# Shaping a minibinder for an ArsR family regulator

The target is an ArsR family transcription regulator from Bacillales.

Target sequence: MQDIFKAMADPTRREIISILIQQDLTVKEINKRINIPDSTLSHHLEILYRSGLVSKRRSGTFILYSASLSVLEEFIAFISLKFTKT

Starting binder: NPDDEDEKKAFIEAVKDIAKLLPEEQKGKFEELIEKIENADDDELFELLFEILEIAEEEDNGDELIQKIFRSLPKKLKEKFKRWIRKIRQ

The predicted pose of the binder on its target:
């Protein structure tokens, strides 16, 4: 869980997750919605990838990013237990 | 709303109490967050919650600290967190 909290602390990274839940996208497609410097977006995607919240695969000459639904559900289950125990 | 301000004040006090339990190098991070919390609107407070949780999780007793944080959350923030979870699960 440690890396997931760090990855989700930034509002831009949370927005990227919300977008990727709906559709797998390339870096260019993500940035059409977020509109930030390319190097900044690449940094956010690396943090999300290392946390396990997103995965990536090659699609032709581009990299396609996906939200990791199993990781998200595990995180939600963890947090939900904290609410029920209190 | 007076009830909201009372709950936010109680949350800030709980975060200050948690800060006293942290190593010296982590106390500075919490103090900066406390100042931001005092001035934050509801959306900013939700963002700061994740930063607080990150710091708490790094500690050996992180599970206990996280439980304390969730117990002290204002009701509106608890509801916002639950709604965000439901949005992700759709």
């Amino acid at each position: 869980m440690q890396d997931i909290f760090k990855a989700m602390a930034d509002p831009t990274r949370r927005e990227i997750i919300s977008i990727l839940i709906q559709q797998d996208l390339t870096v260019k497609e993500i940035n059409k919605r977020i509109n930030i410097p390319d190097s900044t977006l690449s940094h956010h995607l690396e943090i999300l990838y290392r946390s396990g919240l997103v995965s990536k695969r090659r699609s032709g000459t581009f990299i396609l990013y996906s939200a990791s639904l199993s990781v998200l559900e595990e995180f939600i289950a963890f947090i939900s237990l904290k609410f029920t125990k209190t | 709303n007076p009830d909201d301000e009372d709950e936010k004040k109680a949350f800030i006090e709980a975060v200050k109490d948690i800060a006293k339990l942290l190593p010296e190098e982590q106390k500075g991070k919490f103090e900066e967050l406390i100042e931001k919390i005092e001035n934050a609107d509801d959306d900013e407070l939700f963002e700061l919650l994740f930063e607080i949780l990150e710091i708490a999780e790094e500690e050996d007793n992180g599970d206990e600290l996280i439980q304390k944080i969730f117990r002290s959350l204002p009701k509106k923030l608890k509801e916002k967190f639950k709604r965000w979870i439901r949005k992700i699960r759709q």

All structures and binding outcomes here are computed predictions, not measurements.

## The helical face around target A9 and F5

Q: The starting binder cannot be placed reliably on the target, so the partners of its E47, in helix 3, are unknown. Would E47S be worth keeping?

A: Yes, predicted binding improves greatly, and this mutant becomes the current lead. S47 hydrogen-bonds to the backbone of target A9. A small hydroxyl side chain probably allows a close approach that the longer, charged glutamate obstructs.

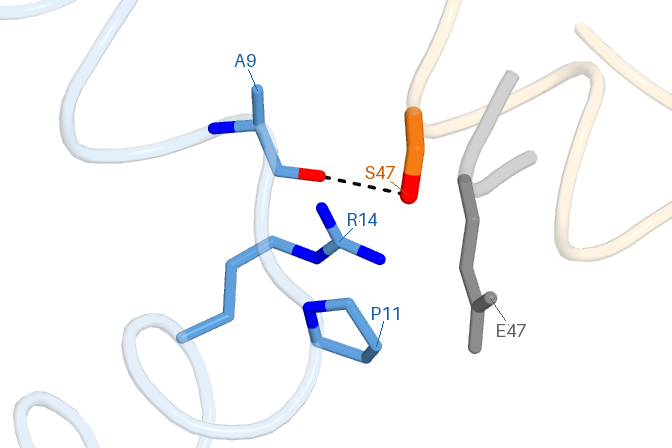
E47S beside target A9, P11 and R14, with the old side chain gray, the new one orange and target residues blue. Only one of the repeated predictions is pictured each time, with dashes for its possible hydrogen bonds; the text counts only contacts that most of the models share.

Q: Binder L53 rests on target F5, binder K87 forms a salt bridge with target E15, and binder Q90 grazes target I21 and Q22. Is L53M+K87F+Q90E an improvement over the current lead?

A: No, it is a predicted step backward and is dropped. M53 touches target F5 and I79, F87 meets target S18, and E90 has no stable partner. Losing the salt bridge may hurt, though no single change can be blamed.

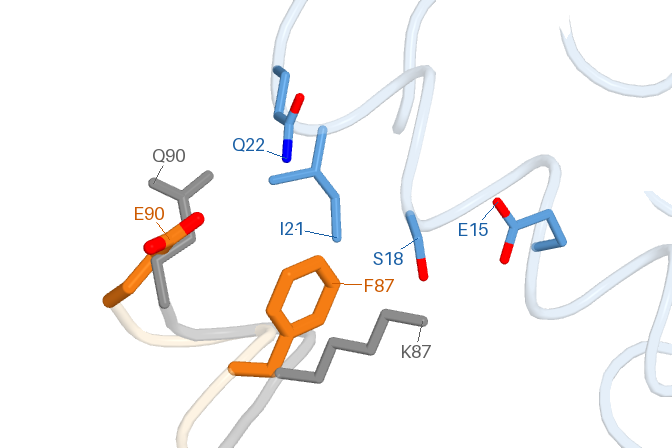
K87F+Q90E with target E15, S18, I21 and Q22.

Q: Binder I66, in helix 4, lies against target F78 and K82. Does I66T improve the design?

A: It appears not; modelled binding holds, and I66 stays. Threonine keeps the same partners, perhaps because it branches like isoleucine, while helix 3 loses contacts with target M1 and Q2.

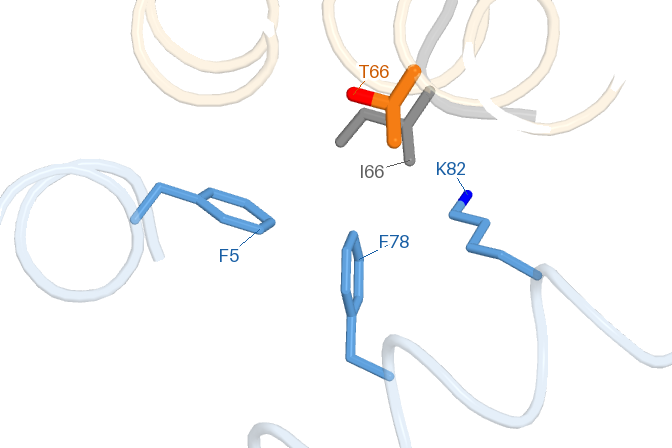
I66T with target F5, F78 and K82.

Q: Binder E54, in helix 3, touches target Q2 and K6. Is E54A likely to gain or lose affinity?

A: A gain is predicted, and the change joins the current lead. A54 sits against target F5 and K6. A compact methyl group plausibly suits the neighboring aromatic ring better than a carboxylate, which prefers to stay in water.

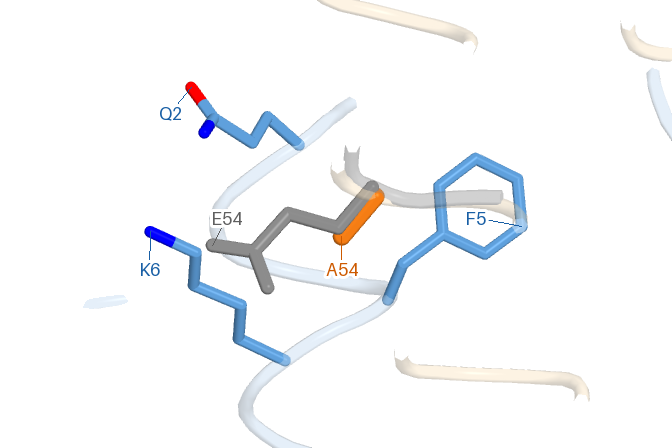
E54A with target Q2, F5 and K6.

## The target's C-terminal helix and the binder's outer surface

Q: Binder E58 hydrogen-bonds to target Q2, while binder D63 and R89 form salt bridges with target K82 and E73, respectively. Would E58Q+D63H+R89M be worth adopting?

A: Not especially; computed binding barely changes, so it is set aside. The hydrogen bond and bridges disappear, but Q58 still touches target Q2, H63 meets target F78, and M89 retains contact with target I76. Those polar links may add little because water competes for them.

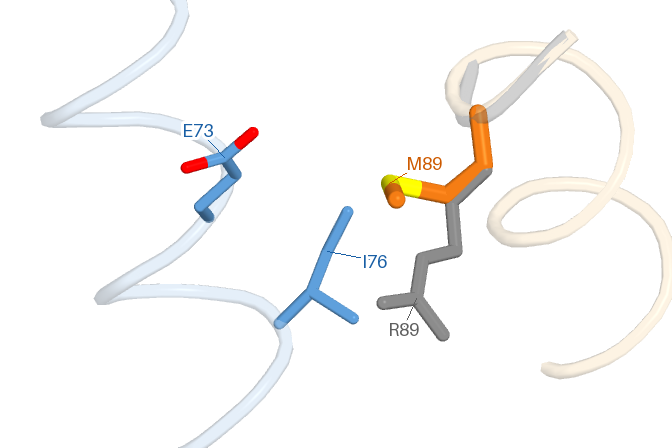
R89M with target E73 and I76.

Q: Binder F81, in helix 5, leans on target I79 and F83. Is F81I an improvement over the current lead?

A: No, it is predicted to be on par, and F81 stays. I81 touches only target F83, while binder F50 trades target R14 for F75. That rearrangement may compensate for the missing ring.

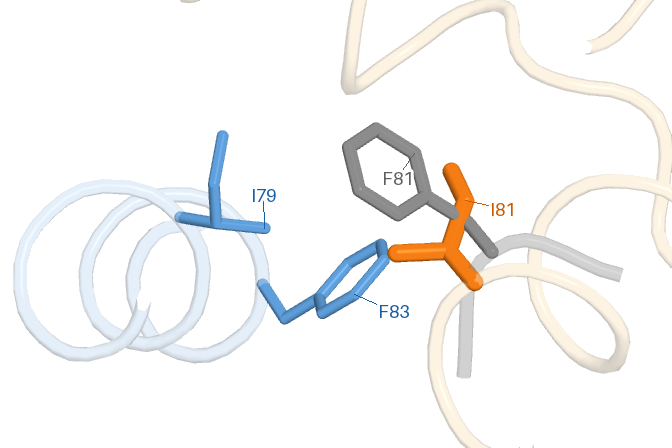
F81I with target I79 and F83.

Q: Binder E38, in helix 2, makes no lasting contact with the target. Is the binder improved by E38K?

A: It appears not; predicted binding is about the same, and the change is left out. K38 also has no partner, which probably explains why reversing the charge matters so little.

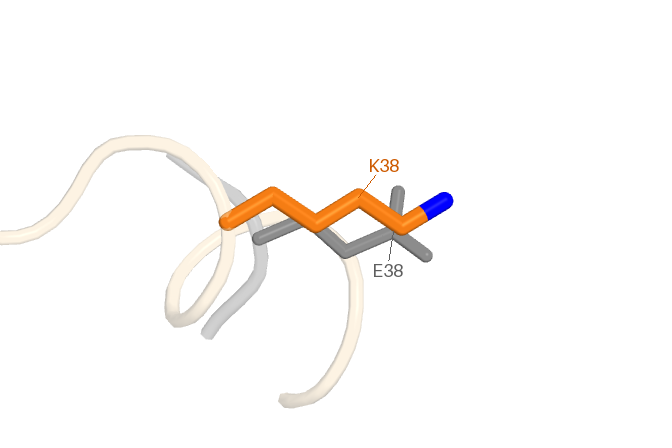
E38K, with no target residue near enough to draw.

## Around target F5, M8 and Q2

Q: Binder L53, in helix 3, contacts the ring of target F5. Is L53E likely to gain or lose affinity?

A: A large loss is predicted, so L53 stays. E53 still reaches target F5, but proximity does not make a contact favorable. Burying a carboxylate against a nonpolar ring probably strips away water without replacing its hydrogen bonds.

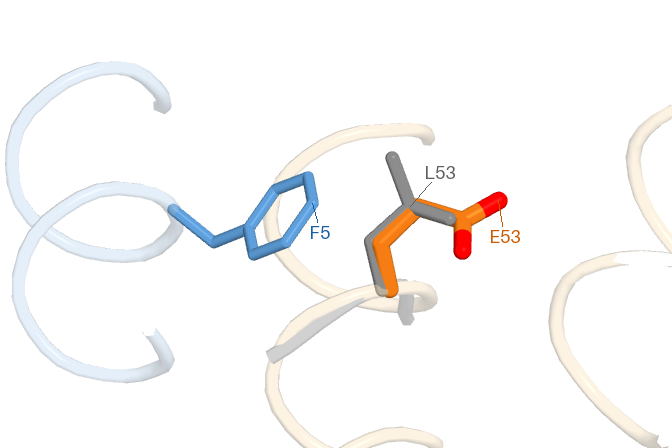
L53E with target F5.

Q: Binder W84, in helix 5, presses against target M8, R14 and F75. Would W84F be worth keeping?

A: Yes, modelled binding improves, and the change is carried forward. F84 keeps target M8 and R14, binder F81 and I85 take up target F75, and binder K87 reaches target S18. The smaller ring may let the helix settle more snugly, although binder R89 loses its bridge to target E73.

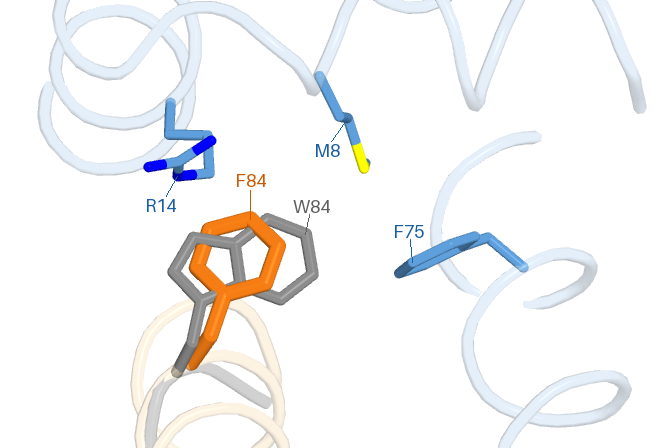
W84F with target M8, R14 and F75.

Q: Binder E58, in helix 3, touches and hydrogen-bonds to target Q2. Does E58M improve on the current lead?

A: No, the two are level in predicted binding, and E58 remains. M58 touches target Q2 without the hydrogen bond, again suggesting that this bond contributes little.

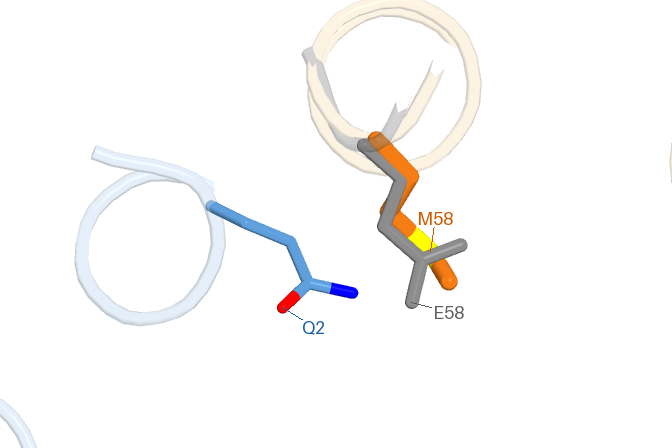
E58M with target Q2.

## Along the target from F75 to T86

Q: Binder F46 touches target R14, binder K78 touches target F83, and binder I85 nestles among target F75, I76 and I79. Is the design improved by F46L+K78A+I85M?

A: It appears not; computed binding hardly moves, and the mutant is not kept. L46 and M85 preserve their partners, while A78 loses its contact. Similar hydrophobic side chains seem acceptable at binder positions 46 and 85, though opposing effects could cancel.

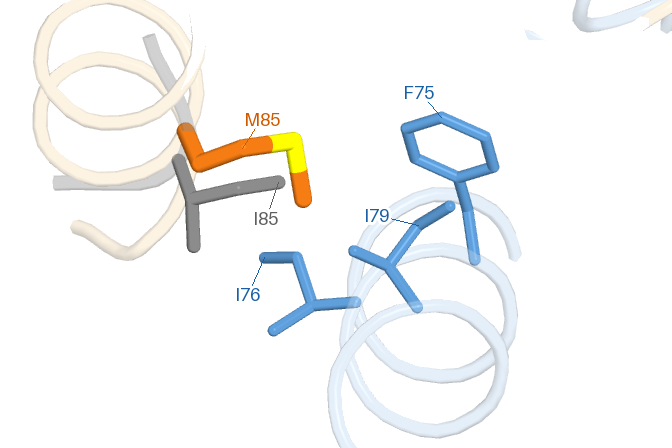
I85M with target F75, I76 and I79.

Q: Binder F70, in helix 4, spans target I79, K82 and F83. Is F70L likely to gain or lose affinity?

A: Likely neither; affinity is expected to hold, and the current lead stands. L70 keeps only target K82. New contacts from binder A54 and I66 to target F5 may offset the loss.

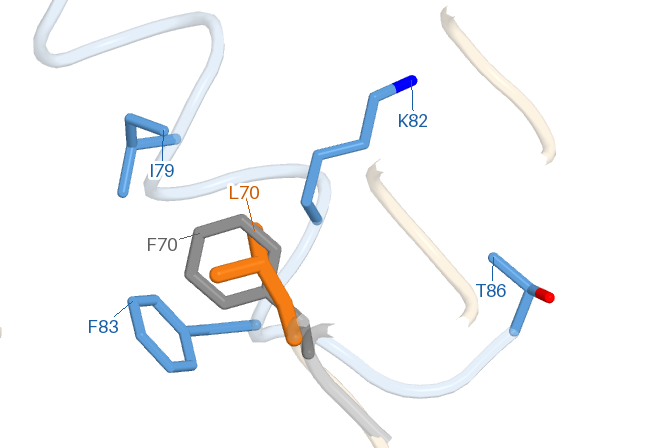
F70L with target I79, K82, F83 and T86.

Q: Binder Q67, in helix 4, touches target K85 and hydrogen-bonds to its backbone. Would Q67G be worth adopting?

A: Not especially; predicted binding barely shifts, so Q67 stays. Glycine makes no stable contact, suggesting that this link to the target's tail is dispensable.

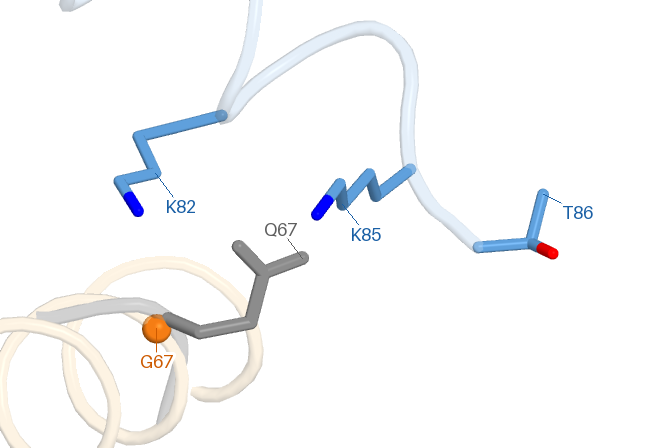
Q67G with target K82, K85 and T86.

Q: Binder F70 contacts target I79, K82 and F83, while binder R71 and K78 touch target T86 and F83, respectively. Is F70I+R71Q+K78A an improvement over the current lead?

A: Yes, it is a predicted improvement, and all three changes are kept. I70 retains target K82 and F83, Q71 hydrogen-bonds to the backbone of target K85, and A78 only brushes target F83. Binder A54 and I66 also gain contact with target F5. Less positive charge near the target's lysines may help, but the credit belongs to the set.

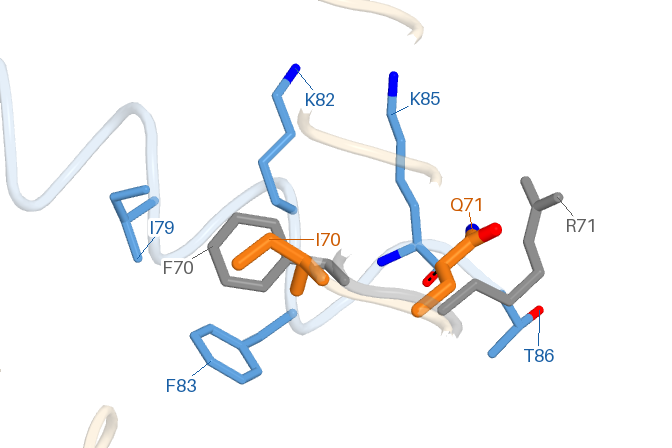
F70I+R71Q with target I79, K82, F83, K85 and T86.

Q: Binder F46 touches target R14, binder Q67 now hydrogen-bonds to the backbone of target K82, and binder F81 covers target F75, I79 and F83. Does F46L+Q67R+F81V improve the binder?

A: It appears not; modelled binding is similar, and the mutant is set aside. L46 keeps target R14, R67 brings a like charge near target K82, and V81 retains only target F83. Binder F50 picks up target F75, perhaps making up for the smaller valine.

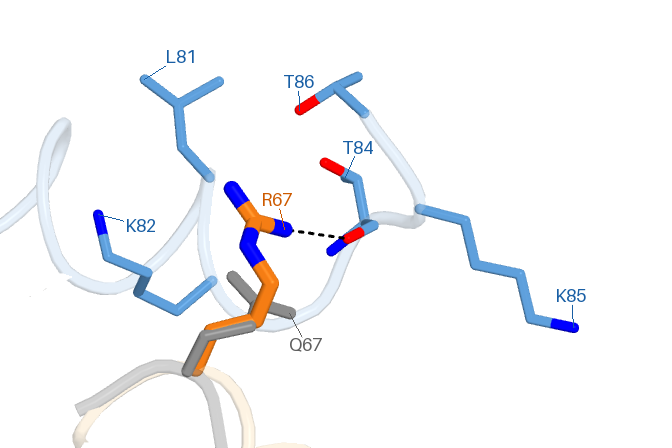
Q67R with target L81, K82, T84, K85 and T86.

Q: Binder Q67 both lies against target K82 and bonds to its backbone. Is Q67R alone likely to gain or lose affinity?

A: Likely neither; predicted affinity holds, and Q67 remains. R67 hydrogen-bonds to the backbones of target L81 and T84. Repulsion from target K82 may cancel any benefit, or this position may simply matter little, as glycine suggests.

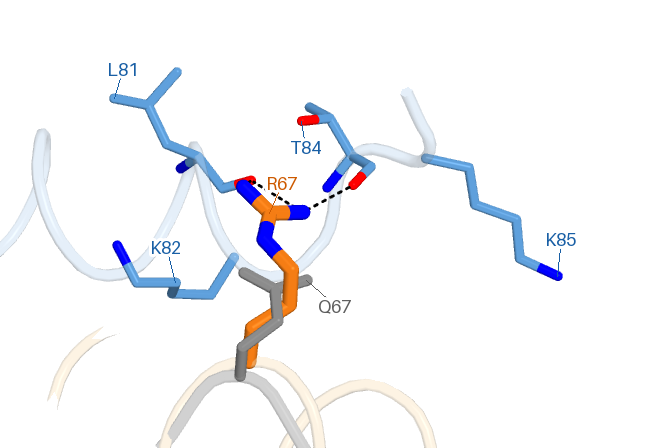
Q67R with target L81, K82, T84 and K85.

## Binder helix 5 against target M8, R14 and F75

Q: Binder L53 rests on target F5, binder F84 lies against target M8 and R14, and binder K87 pairs with target E15. Would L53A+F84L+K87E be worth keeping?

A: No, predicted binding declines sharply, and the mutant is dropped. A53 still touches target F5, L84 keeps only target M8, and E87 loses the salt bridge, merely skimming target S18 and I21. Reduced hydrophobic bulk and an acid near target E15 could both contribute.

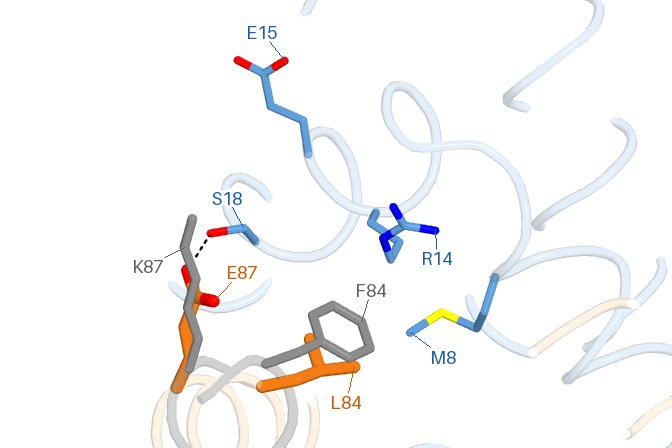
F84L+K87E with target M8, R14, E15 and S18.

Q: The ring of binder F84 meets target M8 and R14. Is F84A an improvement over the current lead?

A: No, it is a large predicted step backward, so F84 stays. A84 has no steady partner, binder F81 and I85 lose target F75, and binder K87 loses its bridge to target E15. The ring probably both fills space and positions the helix for its neighbors.

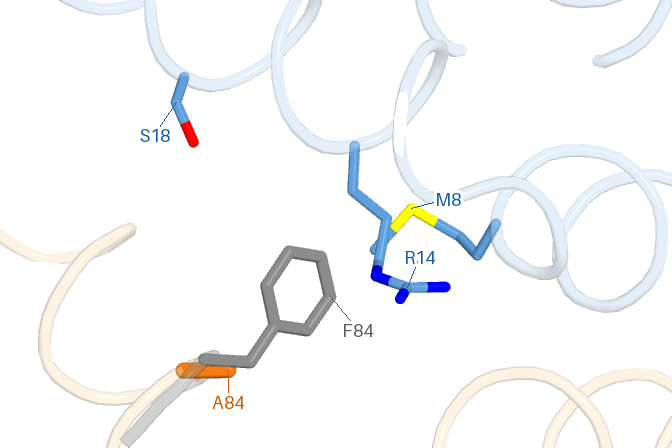
F84A with target M8, R14 and S18.

Q: Binder I85 sits among target F75, I76 and I79. Is the binder improved by I85M alone?

A: It appears not; computed binding is much the same, and I85 is retained. M85 keeps target I76 and I79 and exchanges target F75 for F83. Flexible methionine seems to find a comparable fit on this nonpolar patch.

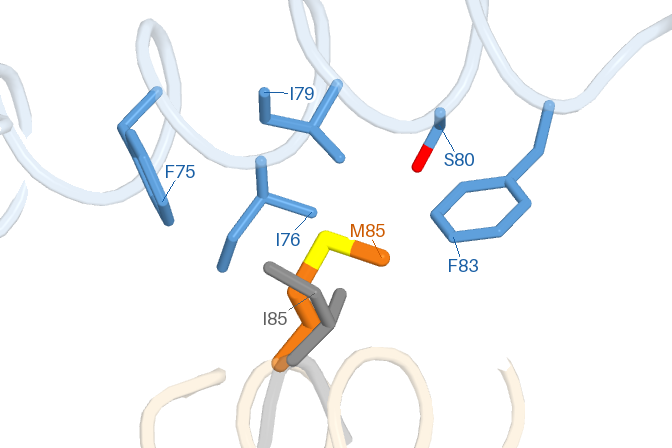
I85M with target F75, I76, I79, S80 and F83.

## The whole interface

The best design carries E47S+E54A+F70I+R71Q+K78A+W84F. It has a confidently modelled interface and is predicted to bind far better than the start.

Final binder: NPDDEDEKKAFIEAVKDIAKLLPEEQKGKFEELIEKIENADDDELFSLLFEILAIAEEEDNGDELIQKIIQSLPKKLAEKFKRFIRKIRQ

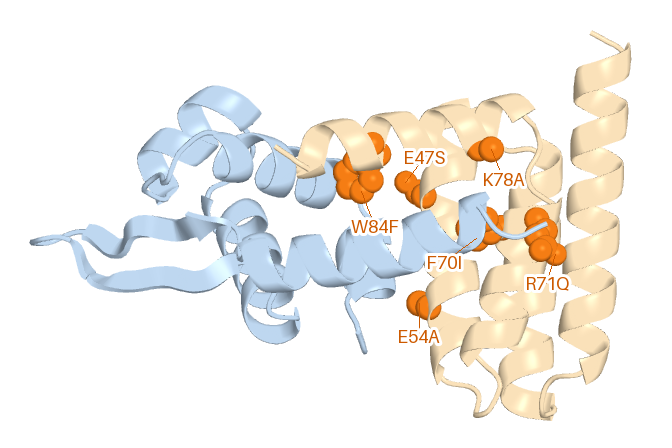
The final complex, with the target pale blue, the binder pale orange and side chains that differ from the start as orange spheres.

The predictions favor small side chains where binder helix 3 approaches the target: serine at 47 for the backbone of target A9, and alanine at 54 beside target F5 and K6. They also favor hydrophobic anchors, with binder L53 on target F5 and binder F84 on target M8 and R14. At 84, phenylalanine does better than tryptophan and far better than alanine.

Near target K82 through K85, binder I70, Q71 and A78 are favored as a group. Binder K87 seems worth keeping opposite target E15, although it is never changed alone. Binder positions 46, 81 and 85 tolerate the other hydrophobic residues tried, and the hydrogen bonds from 58 and 67 appear optional.

The predictions argue against glutamate at binder positions 47, 53 and 54, and against removing the aromatic ring at 84.